# Designing a minibinder against a YdbL family protein

Target, a YdbL family protein from Oceanospirillaceae: MIKYALKTVMKPFILLTLMFSLANTAWALSLDEAKSQGLVGELSNGYLGLVKNGNAAVKNLVDDINRKRRAAYAAKAKKAGVELKIIEIRIGERLQERANKGEYVQRSNGQWQQK

Starting binder, 93 residues: SEESAEFFFFILLHMPPERAEFLLNELANSLDDEQKEIAKEYFEKLIEMRKNGAPEEEIKEVIEEIEEVMGGELENFFFGDVEKIDSGSDDNQ

Modelled complex:
Amino acid sequence: MIKYALKTVMKPFILLTLMFSLANTAWALSLDEAKSQGLVGELSNGYLGLVKNGNAAVKNLVDDINRKRRAAYAAKAKKAGVELKIIEIRIGERLQERANKGEYVQRSNGQWQQK
Amino acid sequence: SEESAEFFFFILLHMPPERAEFLLNELANSLDDEQKEIAKEYFEKLIEMRKNGAPEEEIKEVIEEIEEVMGGELENFFFGDVEKIDSGSDDNQ
């Protein structure tokens, strides 16, 4: 009886271990991880930019966040009765000031600066 | 923080007075009842000052007082949804 129980449990454990290993190799990149690796940084205009060549996941992360940010900035600009550009630049300045040590921000001349 | 107060000050000054009233009402509505009660007098004062064309330095002083009392709420109002977007916790949209 113990041998049959151990054999039955071991097959599901092997399958679960394989699925867990595959899930671990399917890594989803967060913005914090991309920033800490120096792949992504804050532009002066309130949007993310690529600091280094990134894979498709990094580019998709940047595009998705920038789309959502633009919608939020447009909503704020409409509520405030100011041009979108004013909100973009002011939030961008704040995001660059809040960037953690070691993260990248882009200067107005286009050069990347590490905090 | 000083930067949050400066951002709030800049936004309030770059809108017409009637828009300033709308923005301040929206900010008040984002507060819980305790914070709303604290902010009420300051926001009414800011609205009156904008309508009457008060000097910018006087408006800045009031905003700095607001920042000391409820600075975290100013930060959340202007930047909270960006933080949710950036962290990936904006799952309601």

The site on the target is mostly helical. It offers hydrophobic side chains, including Ile65, Ile87, Ile91 and Leu95, among basic ones such as Arg69, Lys76, Arg90, Arg94 and Arg98. The starting binder met it mainly through helices 1, 2 and 5.

All structures and binding effects here are computational estimates that only experiments could confirm. Each mutant carried substitutions in the binder and was compared with its parent, the best design up to that point.

## 1. Phe10 to Pro

Phe10, in helix 1, rested against the target's Ile86 and Arg90. With proline there, the binder was predicted to bind more tightly, and this mutant became the parent.

Pro10 made no steady contact. However, the binder's Phe77, Phe78 and Phe79 gained contacts with the target's Lys76, Ile87 and Leu95 respectively, although Phe78 lost a backbone hydrogen bond. Removing the ring may have let helix 5 settle better.

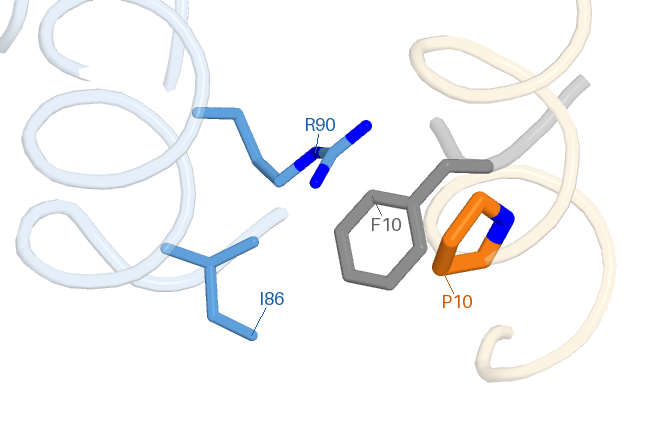
Phe10 to Pro beside the target's Ile86 and Arg90, with the old side chain gray, the new one orange and target residues blue. In every panel, a dashed line is a polar contact in that particular model; the description keeps to bonds found in a majority of the models.

## 2. Asp81 to Gly

Asp81, in helix 5, only grazed the target's Ala72 and Lys76, though it had formed a salt bridge with that lysine in the starting design. The predicted effect of glycine was much weaker binding.

No reliable complex emerged. Glycine removes the negative charge and tends to destabilize helices, and either could have mattered.

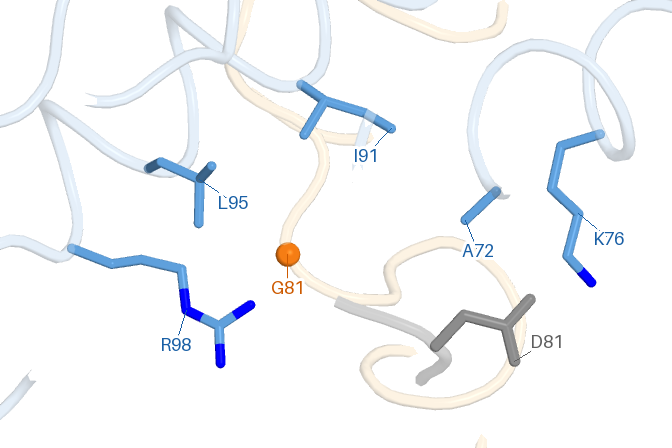
Asp81 to Gly in the parent's pose, near the target's Ala72 and Lys76.

## 3. Asp81 to Leu

The same aspartate, at the edge of the target's Ala72 and Lys76, became leucine. The model indicated severely impaired binding.

Again the binder could not be placed with confidence. Leucine suits helices, so the lost charge seemed a better common explanation than flexibility.

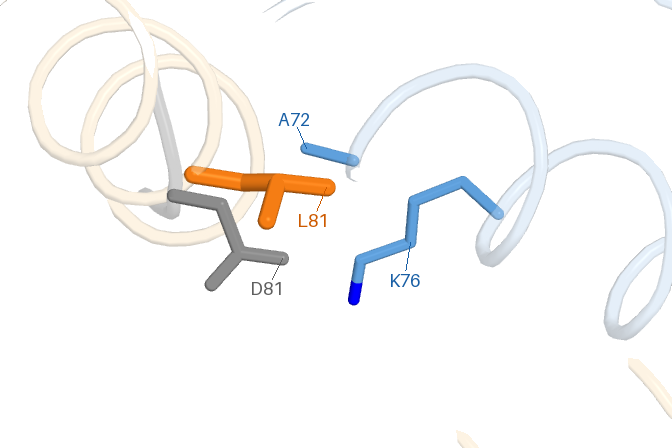
Asp81 to Leu in the parent's pose, with the target's Ala72 and Lys76.

## 4. Phe79 to Pro

Phe79, in helix 5, lay against the target's Ile91, Arg94 and Leu95. With proline, the binder appeared in the model to bind far less tightly.

Its position became uncertain. Proline probably both stripped away hydrophobic contact and distorted the helix, since it has no backbone NH to donate.

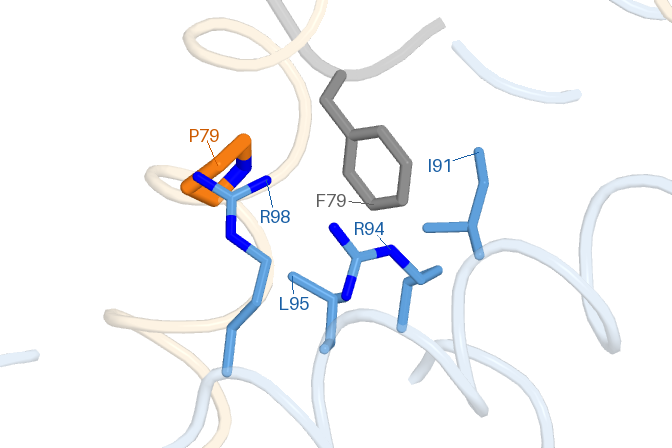
Phe79 to Pro in the parent's pose, facing the target's Ile91, Arg94 and Leu95.

## 5. Glu6 to Trp and Asp86 to Trp

Glu6, in helix 1, had no steady contact. Asp86, in helix 5, touched the target's Leu31 and formed a salt bridge with its Arg69, despite lying near its Glu42. The computed effect of the pair was weaker binding.

Trp6 found no partner. Trp86 reached the target's Ile91 and Leu95 and made a backbone hydrogen bond with Arg69, but the salt bridge vanished and the binder's Phe77 left the target's Lys76. The added hydrophobic contact apparently did not compensate.

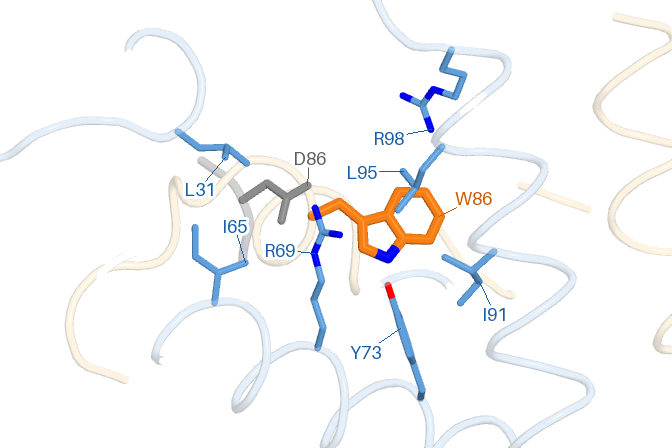
Asp86 to Trp among the target's Leu31, Arg69, Ile91 and Leu95.

## 6. Ile85 to Glu

Ile85, in helix 5, nestled against the target's Ile65, Lys68 and Arg69. Modelling pointed to severely impaired binding with glutamate.

No dependable pose was found. Basic neighbours might seem to invite an acid, but lysine and arginine have long hydrocarbon stems, which together with the target's Ile65 probably call for a nonpolar partner.

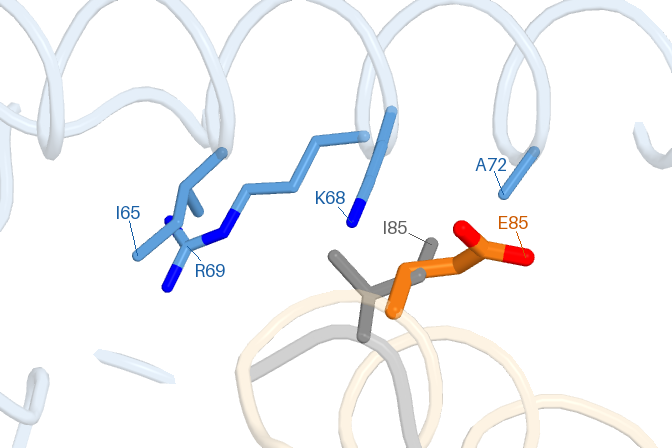
Ile85 to Glu beside the target's Ile65, Lys68 and Arg69.

## 7. Asp81 to Gln

Here Asp81, lightly touching the target's Ala72 and Lys76, became a neutral polar residue. With glutamine, the binder was predicted to bind far less tightly.

The complex was again uncertain. Polarity alone was apparently insufficient, suggesting a need for aspartate's charge or its particular shape.

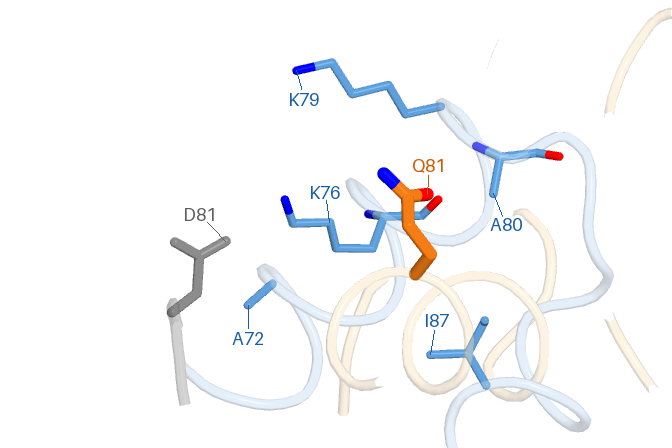
Asp81 to Gln in the parent's pose, near the target's Ala72, Lys76 and Lys79.

## 8. Asp86 to Trp

This time only Asp86 changed, the residue that touched the target's Leu31 and paired with its Arg69. The expected effect was weaker binding.

Trp86 contacted the target's Leu95, while the binder's Phe79 and Val82 lost their hold on it. The large ring seemed to displace existing contacts as well as sacrificing the salt bridge, which could account for mutant 5 too.

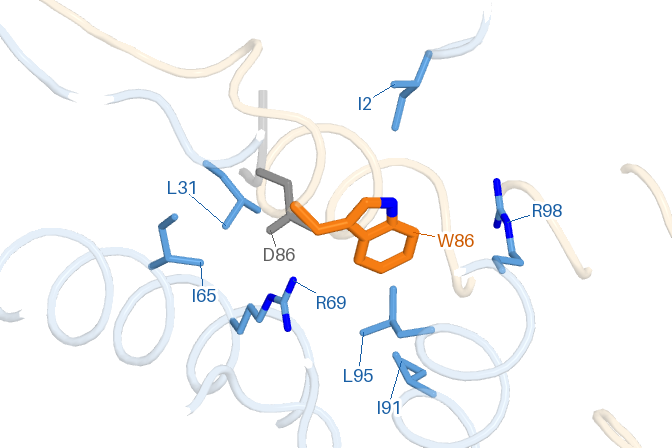
Asp86 to Trp with the target's Leu31, Arg69 and Leu95.

## 9. Glu6 to Ser

Glu6 had no lasting contact with the target. The model indicated essentially unaltered binding with serine, and the parent was retained.

Ser6 made no steady contact either, so this side chain probably contributed little.

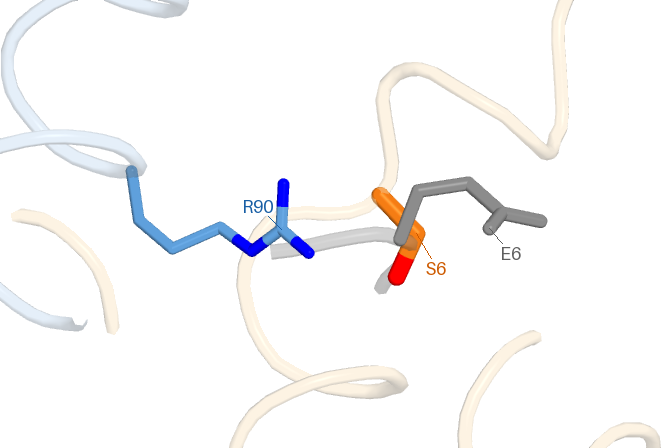
Glu6 to Ser near the target's Arg90.

## 10. Gln35 to Glu

Gln35 sat in helix 3, away from the target. With glutamate, the binder was predicted to bind more tightly, and this mutant became the parent.

Glu35 also stayed clear, while the binder's Phe7 gained a backbone hydrogen bond with the target's Arg90. Extra negative charge might suit this basic site, but no direct contact explained the result.

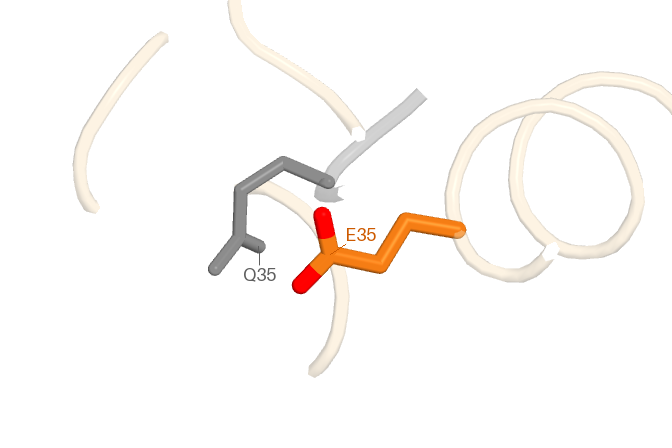
Gln35 to Glu, with the old binder laid onto the new pose and no target residue close enough to draw.

## 11. Arg19 to Phe and Phe79 to Glu

Arg19, in helix 2, touched the target's Ala80 and Gly81. Phe79 now covered the target's Ile91, Arg94, Leu95 and Arg98. The predicted effect of the pair was weaker binding.

Phe19 met the target's Lys79 and Ala80. Glu79 formed salt bridges with the target's Arg94 and Arg98 but gave up Ile91 and Leu95, and helix 1 lost contacts too. Ion pairs may have been a poor trade for hydrophobic burial, though neither substitution was tested alone.

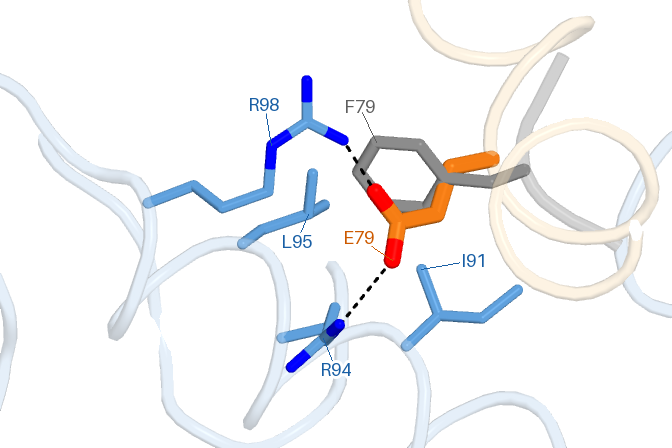
Phe79 to Glu facing the target's Ile91, Arg94, Leu95 and Arg98.

## 12. Ile11 to Trp and Phe79 to Lys

Ile11, in helix 1, leaned on the target's Ile87 and Arg90, and Phe79 on its Ile91, Arg94, Leu95 and Arg98. The model indicated severely impaired binding for this pair.

No trustworthy complex formed. Tryptophan may have been too bulky, or lysine repelled by the arginines and ill suited to the hydrophobic patch.

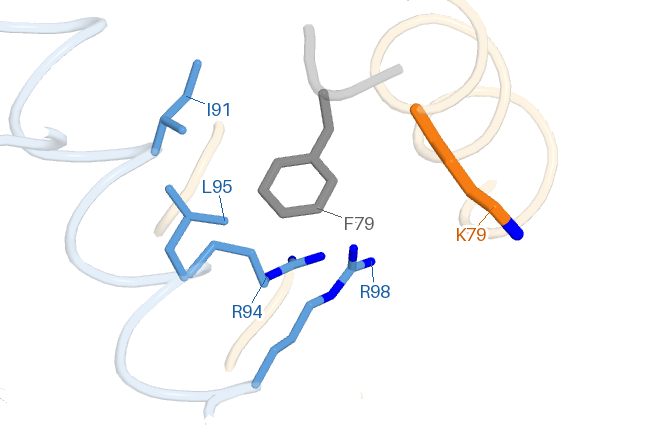
Phe79 to Lys in the parent's pose, near the target's Ile91, Arg94, Leu95 and Arg98.

## 13. Arg19 to Gln and Phe78 to Tyr

Arg19 contacted the target's Ala80 and Gly81, while Phe78, in helix 5, touched its Ala80 and Ile87. With both substitutions, predicted binding was far less tight.

Gln19 merely brushed the target, Tyr78 moved to the target's Ile91, and the binder's Ile11 lost the target's Ile87. A hydroxyl may have fitted this nonpolar spot poorly, but losing Arg19 could also have been responsible.

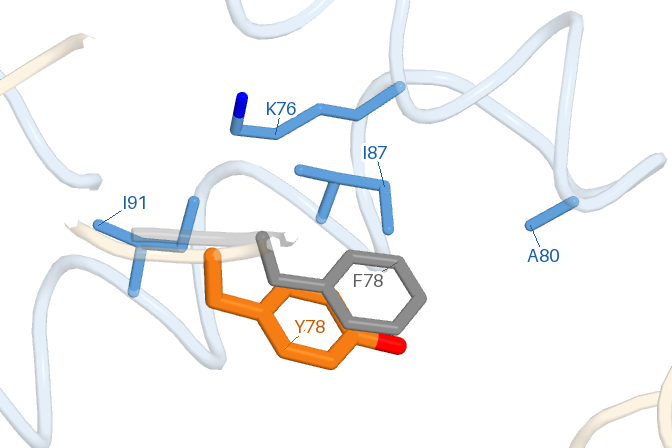
Phe78 to Tyr among the target's Ala80, Ile87 and Ile91.

## 14. Met15 to Gln and Asp81 to Ile

Met15, in a loop, touched the target's Ala80, and in this parent Asp81 formed a salt bridge with the target's Lys76. The modelled effect of the pair was much weaker binding.

The pose could not be established. This matched the other replacements of Asp81, so little could be inferred about Met15.

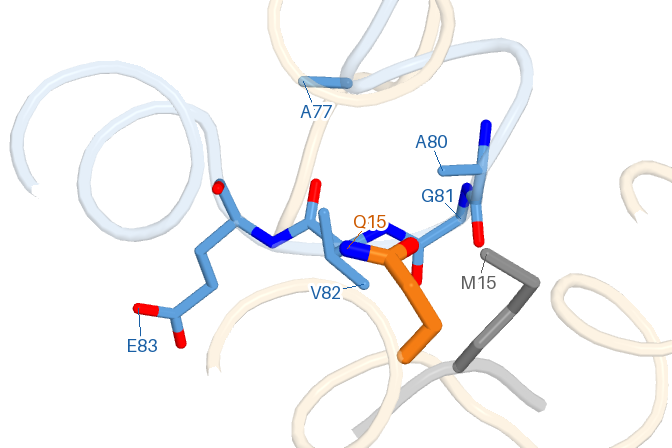
Met15 to Gln in the parent's pose, near the target's Ala80, Gly81 and Val82.

## 15. Phe79 to Met and Ser89 to Glu

Phe79 lay across the target's Ile91, Arg94, Leu95 and Arg98, whereas Ser89, in a loop, had no steady contact. Modelling indicated greatly improved binding, and this mutant became the parent.

Met79 kept all of those partners but Arg98, and Glu89 found none. The binder's His14 and Met15 gained the target's Val82, and Arg19 gained its Lys79. Flexible methionine may have preserved hydrophobic contact while allowing a closer fit, and the added charge may have helped; their shares could not be separated.

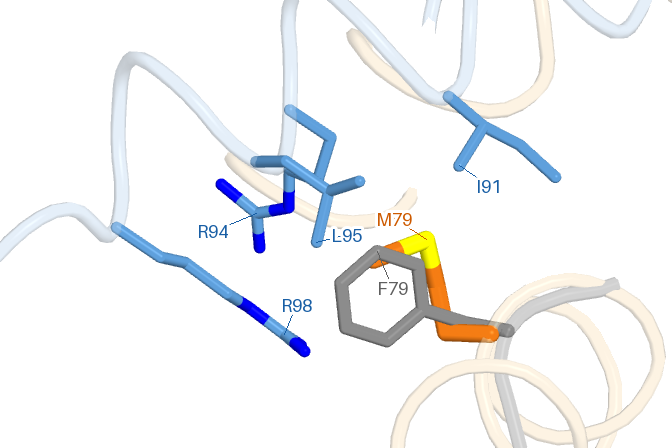
Phe79 to Met against the target's Ile91, Arg94, Leu95 and Arg98.

## 16. Phe7 to Val

Phe7, in helix 1, touched the target's Arg90, Ile91 and Arg94 and made a backbone hydrogen bond with Arg90. With valine, the binder was predicted to bind less tightly.

Val7 contacted the target's Arg90, Glu93 and Arg94 but lost Ile91 and the hydrogen bond. It was probably too short to replace the ring.

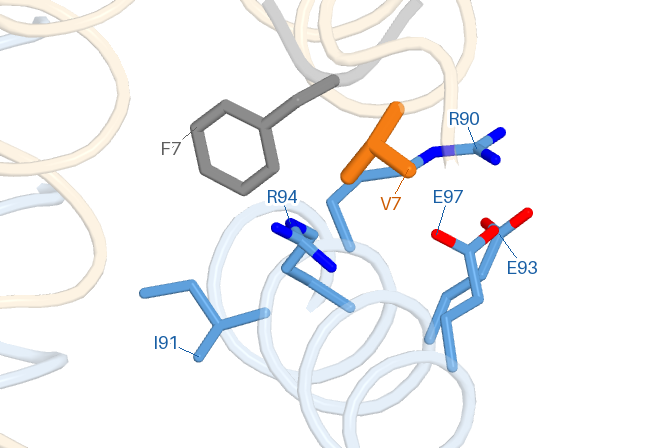
Phe7 to Val beside the target's Arg90, Ile91, Glu93 and Arg94.

## 17. Ile11 to Asp and His14 to Arg

Ile11 rested on the target's Ile87 and Arg90, and His14, also in helix 1, on its Val82 and Ile86. The expected effect of the pair was much weaker binding.

Neither new residue made steady contact, the binder shifted, and its Met15 came away from the target. Charged groups probably suited this largely nonpolar surface poorly, though either could have dominated.

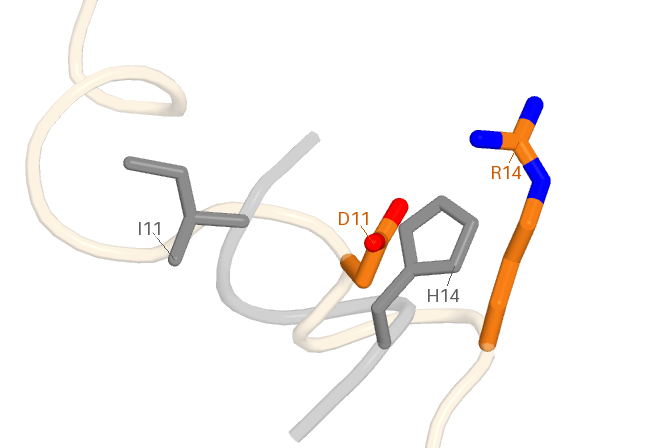
Ile11 to Asp and His14 to Arg, with the old binder laid onto the new pose and no target residue near enough to show.

## 18. Phe7 to Val and Asp86 to Asn

Phe7 contacted the target's Arg90, Ile91 and Arg94, while Asp86 touched its Leu31 and paired with its Arg69. The model indicated severely impaired binding.

Val7 behaved as before. Asn86 still touched the target's Leu31, but held Arg69 by a hydrogen bond instead of a salt bridge. Since valine alone had cost less in the same parent, neutralizing Asp86 probably added to the loss.

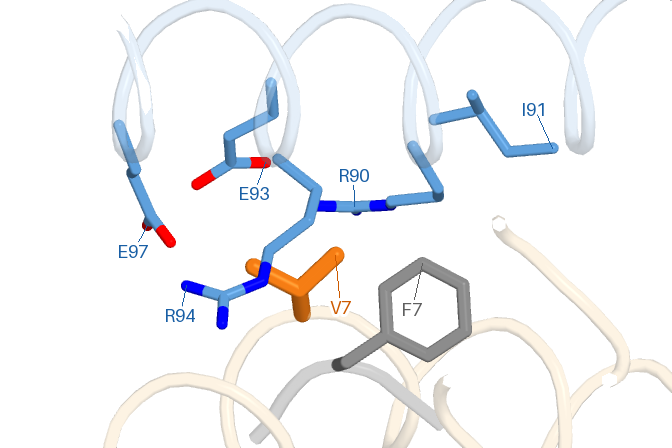
Phe7 to Val with the target's Arg90, Ile91, Glu93 and Arg94.

## What the predictions favor for this target

The best design was mutant 15, which combined Phe10 to Pro, Gln35 to Glu, Phe79 to Met and Ser89 to Glu. It had a confidently modelled interface and was predicted to bind far better than the starting binder.

Final sequence: SEESAEFFFPILLHMPPERAEFLLNELANSLDDEEKEIAKEYFEKLIEMRKNGAPEEEIKEVIEEIEEVMGGELENFFMGDVEKIDSGEDDNQ

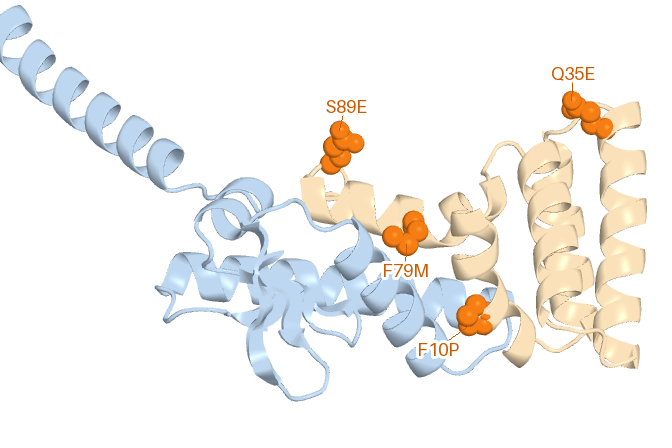
The final complex, with the target pale blue, the binder pale orange and side chains that differ from the start as orange spheres.

The predictions favored hydrophobic side chains at the centre of the interface: the binder's Phe7 and Met79 against the target's Ile91 and Arg94, and Ile85 against the target's Ile65. On evidence from paired substitutions only, they also supported keeping the binder's Ile11, His14, Arg19 and Phe78 along the target surface from Lys79 to Arg90.

Around this core they favored acids facing the target's basic residues, especially the binder's Asp81 at Lys76 and Asp86 at Arg69. The binder's Glu26, Glu75 and Glu83 also formed salt bridges but were never varied.

The changes to avoid, on these predictions, were neutralizing either aspartate, shrinking Phe7, and placing proline at binder position 79 or charge at 85, and probably at 11 or 79. Even beside lysine or arginine, a hydrophobic contact seemed worth keeping.